The target is a pyrrolo-quinoline quinone repeat domain-containing protein from Alphaproteobacteria.

Target sequence: MMRKSAIVLTGMMVALGGCAKHDPILPGTRSAIFATSAPVALNQTITDLPAAAVTVDADANCPYTQDASNVIKNGDRKIFSGFPTPNSVRSDMKPVCSGKYVYAGLTTGEVIKVDTKTRNIAWIADVFRPSNMTGGASVVDIVAPIMLHNGTVYAGGLGDAFCAINATSGVKKWCAYIGTAHPFVITDTAAFVVGTDDNLYAVRMRDGAIYWRAAVDAQSAPTYADGTITVGRQKFDAATGQTK

Starting minibinder, the first reference: MEYRIVRVKVEDNSVEAEVPEDAKVFVHIRLLEGKDGTRYADVFIYVQFPDGDAAKFVKFARFKLRPASS

Modelled complex:
């Protein structure tokens, strides 16, 4: 006999939504919520830019793998099975390990944290622009490698969002509505992101505002050294976004 | 094995999942907006087994939400 134990979650009414609760709305234009224009930039010179990018605060050898069906496992030992999707073209996505925790970006546009000892979900955070319902298909895959640094998870993908997430709570500190398919560069002052819209963005680390943007050929990931960003053959002054 | 019903309600819509009595449930809800301004809630239900089996997706529903207040 089945025992009826109904758990009613009076859910995330219009007052509480994962994206609405934790997605800061950047200052800028209000021309259209579904506009295709680039995010608004402050056009502000960056001060206090470090000479080098940060390194990932993750374990060097993460034994977990993920597949296009959002299954995360070590060998035959699964820790998570997500919403199944078609095979991803980015089969090289890897989870990030830190202690007993695994962080992974999913093809459905979420970042998850899983406790590998209990296999419990610690949290799920959405990394996409909520109004990204263009065309007949919503492409939101998390395809940029996840960065864990100083208690923050940085993630970006095809859902037109680059977000900073509190690693303990899963609460988004901020999102910049920039889509990216490339690794991004993190410094303590700014992040440098090659957008799917063919702009290089400098993102303010404290709140996700955009210091500047510059047109770029978005075929390569950015690299950073000594105040210079390089994207393929193009070089930029990291403080100003001016071509070099 | 005994089972229980987990029900997730969003406005006037609900989705149910039959889950093992001893399983933990994790619910993820996300809000979306279509190009015409229609708002949706996606509900994902996951089951987490106490015997150390993997957390597993079990149910999805998309609900059309009431129009936002003007």

Every structure and binding effect described here is a computed prediction, and none has been measured.

## Candidate 1: D53M

What happens when D53M replaces an acidic loop residue of the binder with a hydrophobic one?

Result: The prediction is essentially unchanged. Aspartate and methionine both only graze target R119, so the charge seems to contribute little in this reference. The binder moves, and its K35 loses contact with target T134. The reference stays.

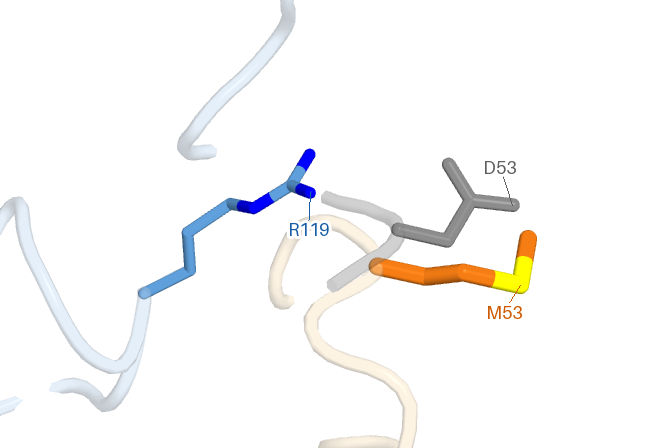
D53M beside target R119, with the old side chain in gray, the new one in orange and the target in blue. Here and below, any dashes link polar atoms that lie close in one sampled model; the text goes by what most predictions agree on, which may be fewer bonds.

## Candidate 2: E21L

Does E21L, which puts leucine in another binder loop, make a difference?

Result: It comes out level in the prediction and is not kept. Glutamate brushes target S5, and after the binder repositions, leucine brushes target I7. The contact is probably too light for a hydrophobic side chain to pay off.

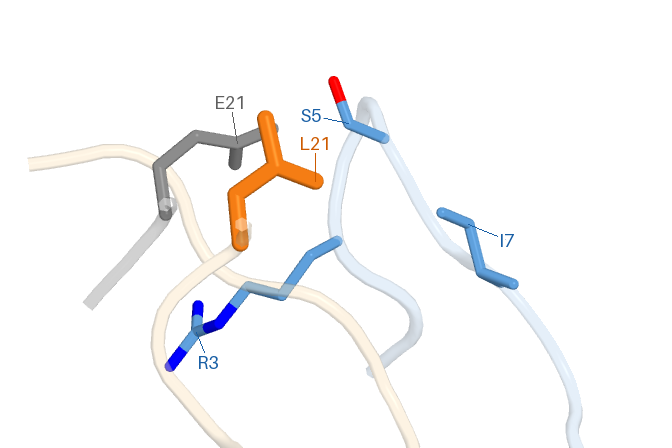
E21L with target R3, S5 and I7.

## Candidate 3: A54Y

What does A54Y do by placing a large ring in a binder loop?

Result: Predicted binding stays about the same. Alanine rests against target K78 and I79, and tyrosine also reaches F80, S81 and R119. Binder E33 gains backbone hydrogen bonds with target N132 and M133, while binder K35 meets N132. The added contacts bring no clear benefit, and alanine remains.

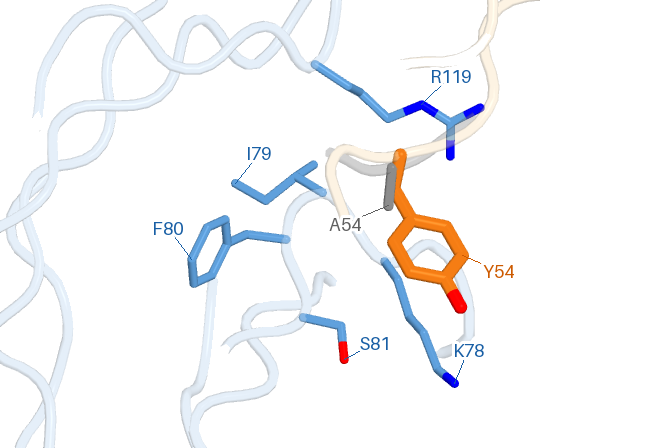
A54Y with target K78, I79, F80, S81 and R119.

## Candidate 4: F26W

How does the binder's third strand take the larger ring of F26W?

Result: The edit is predicted to weaken binding and is dropped. Phenylalanine lies against target I121, W123 and I124, and tryptophan adds A122. However, the binder moves, and its A55 loses a backbone hydrogen bond with target I79. The extra bulk may disturb a fit that already suits phenylalanine.

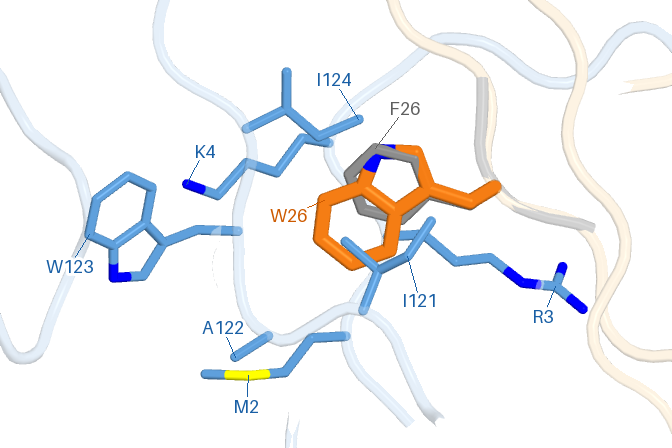
F26W with target M2, R3, K4 and I121 through I124, the old binder overlaid on the new pose.

## Candidate 5: E21Q

What if E21Q removes the charge from that loop glutamate but preserves its shape?

Result: The prediction is a tie, so the reference stands. The faint contact with target S5 disappears, and as the binder resettles, its Q48 leaves target I121. With leucine also neutral, position 21 appears to matter little.

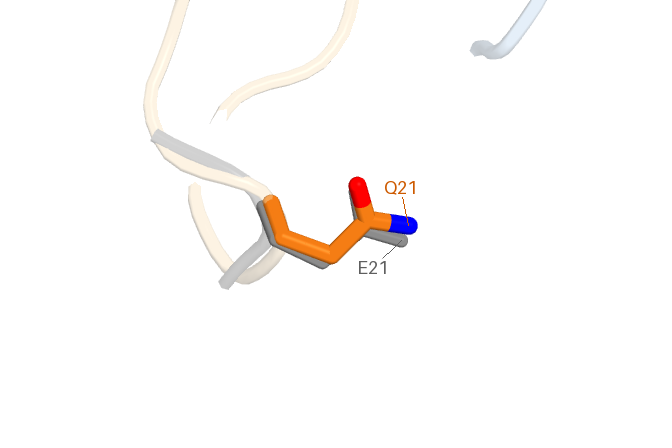
E21Q with the old binder overlaid on the new pose and no target residue near enough to draw.

## Candidate 6: L31Y

What follows when L31Y makes the loop after the binder's third strand aromatic?

Result: This candidate comes out ahead in the prediction and becomes the reference. Leucine only skims target M12, L16 and P130, whereas tyrosine settles against M12, a plausible pairing of ring and methionine. The binder shifts, its E33 gains backbone hydrogen bonds with target N132 and M133, and its K35 meets N132. Those same gains accompanied A54Y without benefit, so they cannot alone explain the outcome.

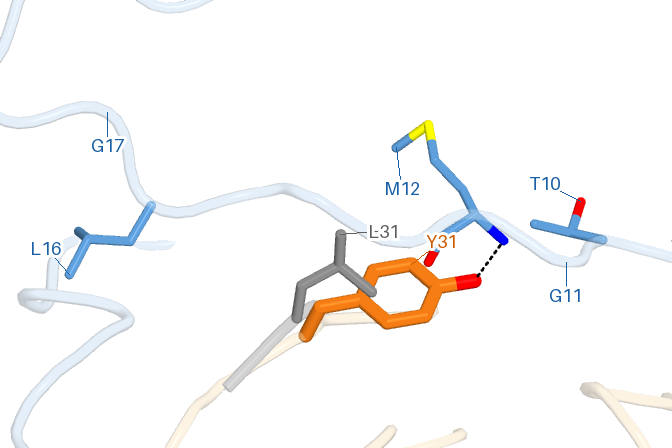
L31Y with target T10, G11, M12, L16 and G17.

## Candidate 7: G52Q

How does the binder respond when G52Q gives a loop glycine a side chain?

Result: It falls far behind in the prediction and is discarded. Glycine in this reference just brushes target R119, while glutamine's backbone hydrogen bonds to it. The binder moves, its Q48 trades a hydrogen bond to the target's I121 backbone for one to the T118 backbone, and its F57 leaves target P84. The loop may need a conformation that glycine adopts more easily.

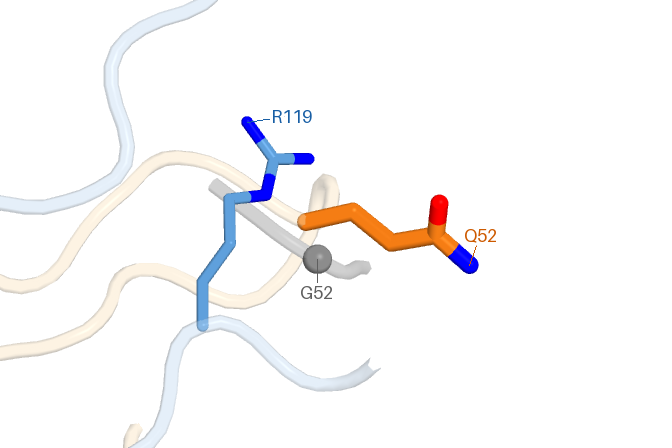
G52Q beside target R119.

## Candidate 8: I5T

Does a smaller, polar residue in the binder's first strand, I5T, change anything?

Result: Predicted binding holds steady, and isoleucine stays. A glancing contact with target I7 gives way to equally light ones with R3, S5 and A6 as the binder shifts. Neither side chain seems to grip the target.

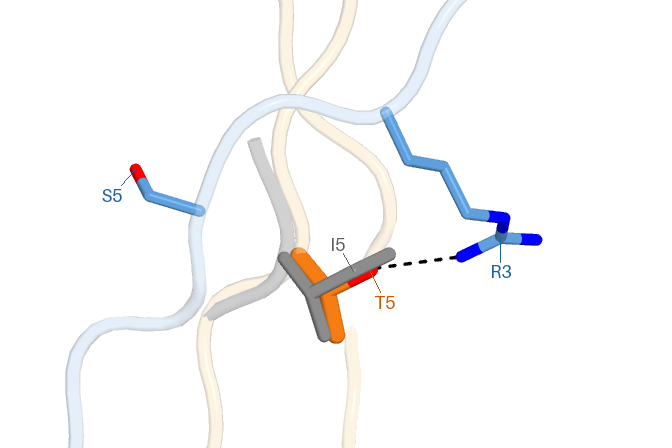
I5T with target R3 and S5.

## Candidate 9: F49Y

What comes of F49Y, which adds a hydroxyl to a ring in a binder loop?

Result: The prediction shows no clear change. Neither ring has a lasting contact with the target, which probably leaves the hydroxyl little to do. Binder K9 gains a backbone hydrogen bond with target L9, and binder Q48 bonds to target N120, but the edit is not adopted.

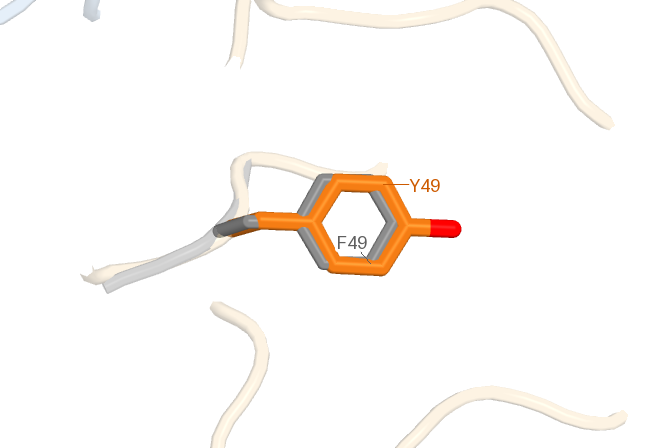
F49Y with the old binder overlaid on the new pose and no target residue within drawing range.

## Candidate 10: G34A

How does another of the binder's loop glycines take a methyl group in G34A?

Result: The candidate draws even in the prediction. Both residues lightly touch target N132 and M133, and alanine also skims G135. There seems to be room for the methyl but little for it to bury, and the reference keeps glycine.

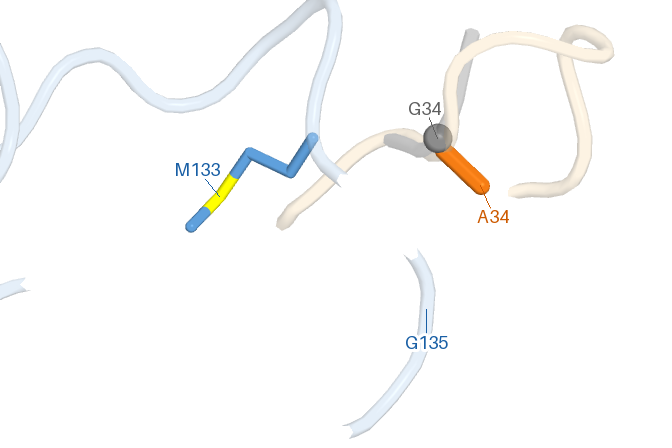
G34A with target M133 and G135.

## Candidate 11: R39K

Does exchanging one positive residue for another in a binder loop, R39K, matter?

Result: No real difference in binding is predicted. Arginine has no persistent partner, while in the rearranged complex lysine and binder E33 both meet target F34. Binder V27 reaches target V14, and the backbone of binder R66 hydrogen bonds to target R30. These additions yield no evident advantage, so arginine stays.

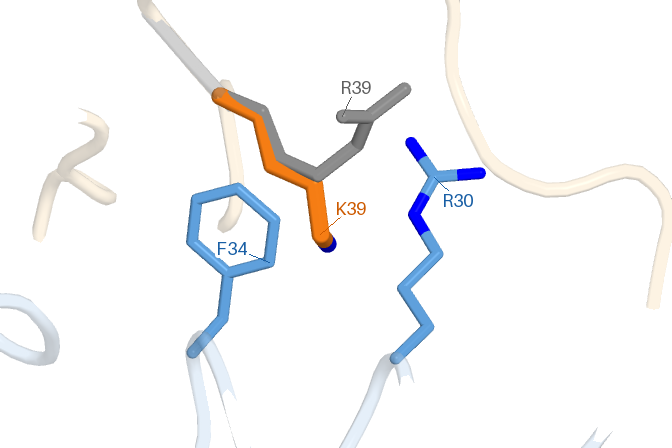
R39K with target R30 and F34, the old binder overlaid on the new pose.

## Candidate 12: D51E

What about lengthening an acidic side chain in a binder loop with D51E?

Result: The prediction again comes out even, leaving the reference in place. Although the binder moves, neither acid engages the target consistently, so the extra reach apparently finds no partner.

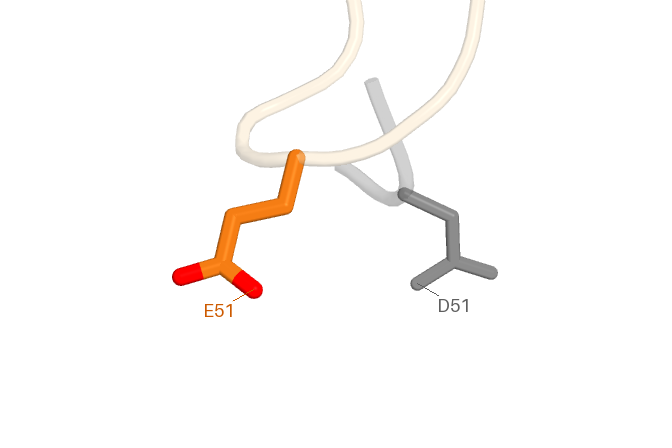
D51E with the old binder overlaid on the new pose and no target residue nearby to draw.

## Candidate 13: A55F

What does A55F do by placing phenylalanine shortly before the binder's fifth strand?

Result: The edit is predicted to strengthen binding and joins L31Y in the reference. Alanine touches target I121 and makes backbone hydrogen bonds with I79 and S81. Phenylalanine gives up the I79 bond, keeps the S81 bond and lies against both N120 and I121, plausibly burying more surface.

As the binder adjusts, its D53 forms a salt bridge with target R119. Binder Q48 exchanges its close fit against target N120 and its bond to the I121 backbone for hydrogen bonds to N120 and the T118 backbone. These changes may share in the gain.

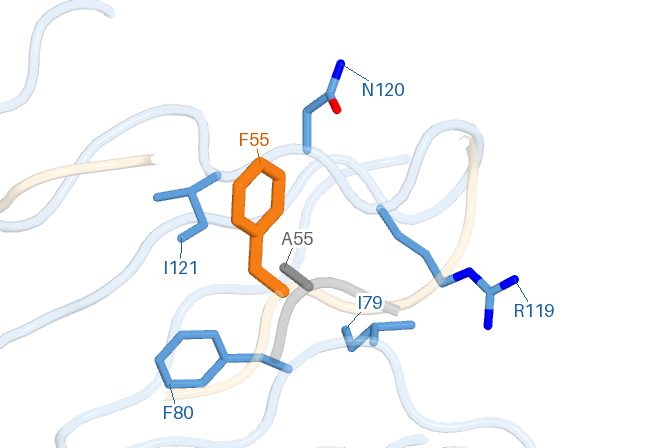
A55F with target I79, F80, R119, N120 and I121.

## Candidate 14: I5T

Does I5T in the first strand behave differently now that the binder carries L31Y + A55F?

Result: It remains neutral in the prediction and is left out. Isoleucine grazes target K4, S5 and A6, while threonine makes a backbone hydrogen bond with I7. The binder shifts, and its Q48 loses the hydrogen bond to target N120, perhaps offsetting the new one.

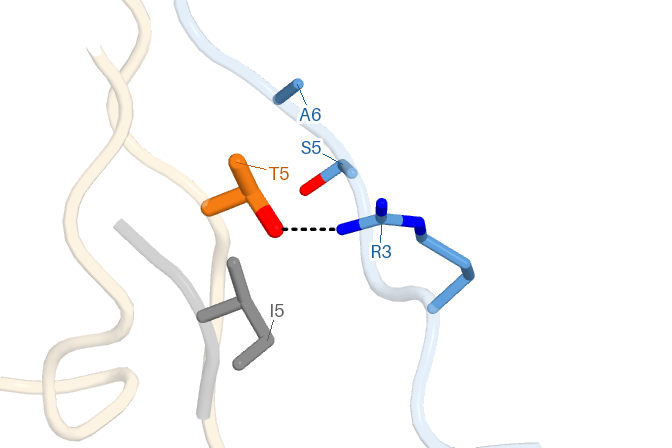
I5T with target R3, S5 and A6.

## Candidate 15: F44M

What happens when F44M puts a flexible hydrophobic chain in the binder's fourth strand?

Result: The edit is predicted to weaken binding greatly and is rejected. Phenylalanine sits against target F83, whereas methionine loses that contact and only brushes E110. The displaced binder gains a contact between its F55 and target R119, but its E33 loses the backbone bond with target P130, and its Q48 loses the bonds to target T118 and N120. The paired aromatic rings likely help anchor the interface.

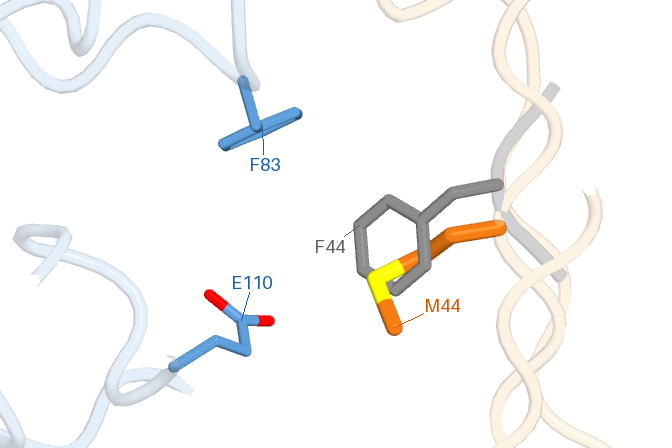
F44M with target F83 and E110.

## What this target wants from a binder

The best design carries L31Y + A55F and comes out far ahead of the start in the prediction, with a confidently modelled interface.

Final sequence: MEYRIVRVKVEDNSVEAEVPEDAKVFVHIRYLEGKDGTRYADVFIYVQFPDGDAFKFVKFARFKLRPASS

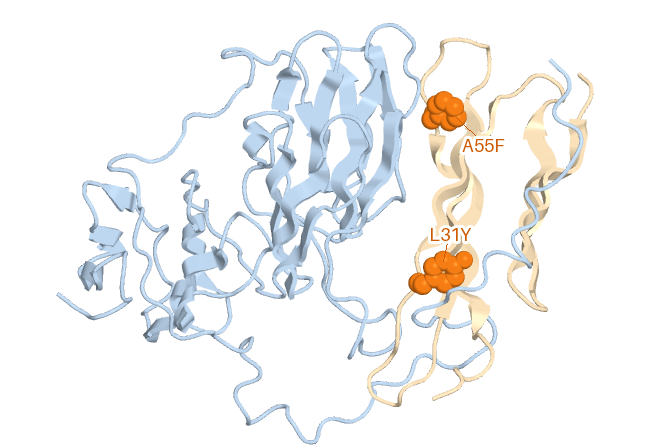
The whole final complex, with the target pale blue, the binder pale orange and the side chains that differ from the start as orange spheres.

The predictions favor an aromatic binding face. Binder F44, F57 and F60 gather around target F83, while binder F26, Y46 and F55 cover target I121, with F26 and Y46 also reaching I124. Tyrosine is favored over leucine at binder position 31, although its contact with target M12 is not evident in the final model.

Polar partners complete the modelled interface. Binder R30 and D53 form salt bridges with target E110 and R119, respectively. Binder H28 hydrogen bonds to target D126, and binder Q48 to target T118 and N120. Of these four, only D53 was edited, with no clear effect before its bridge formed. Backbone bonds join binder E33 to target P130, N132 and M133, and binder F55 and F57 to target S81.

The predictions argue against tryptophan at binder position 26, and strongly against methionine at 44 or glutamine in place of G52. They are largely indifferent to the edits tried at binder positions 5, 21, 34, 39, 49, 51 and 54, even when those edits add contacts.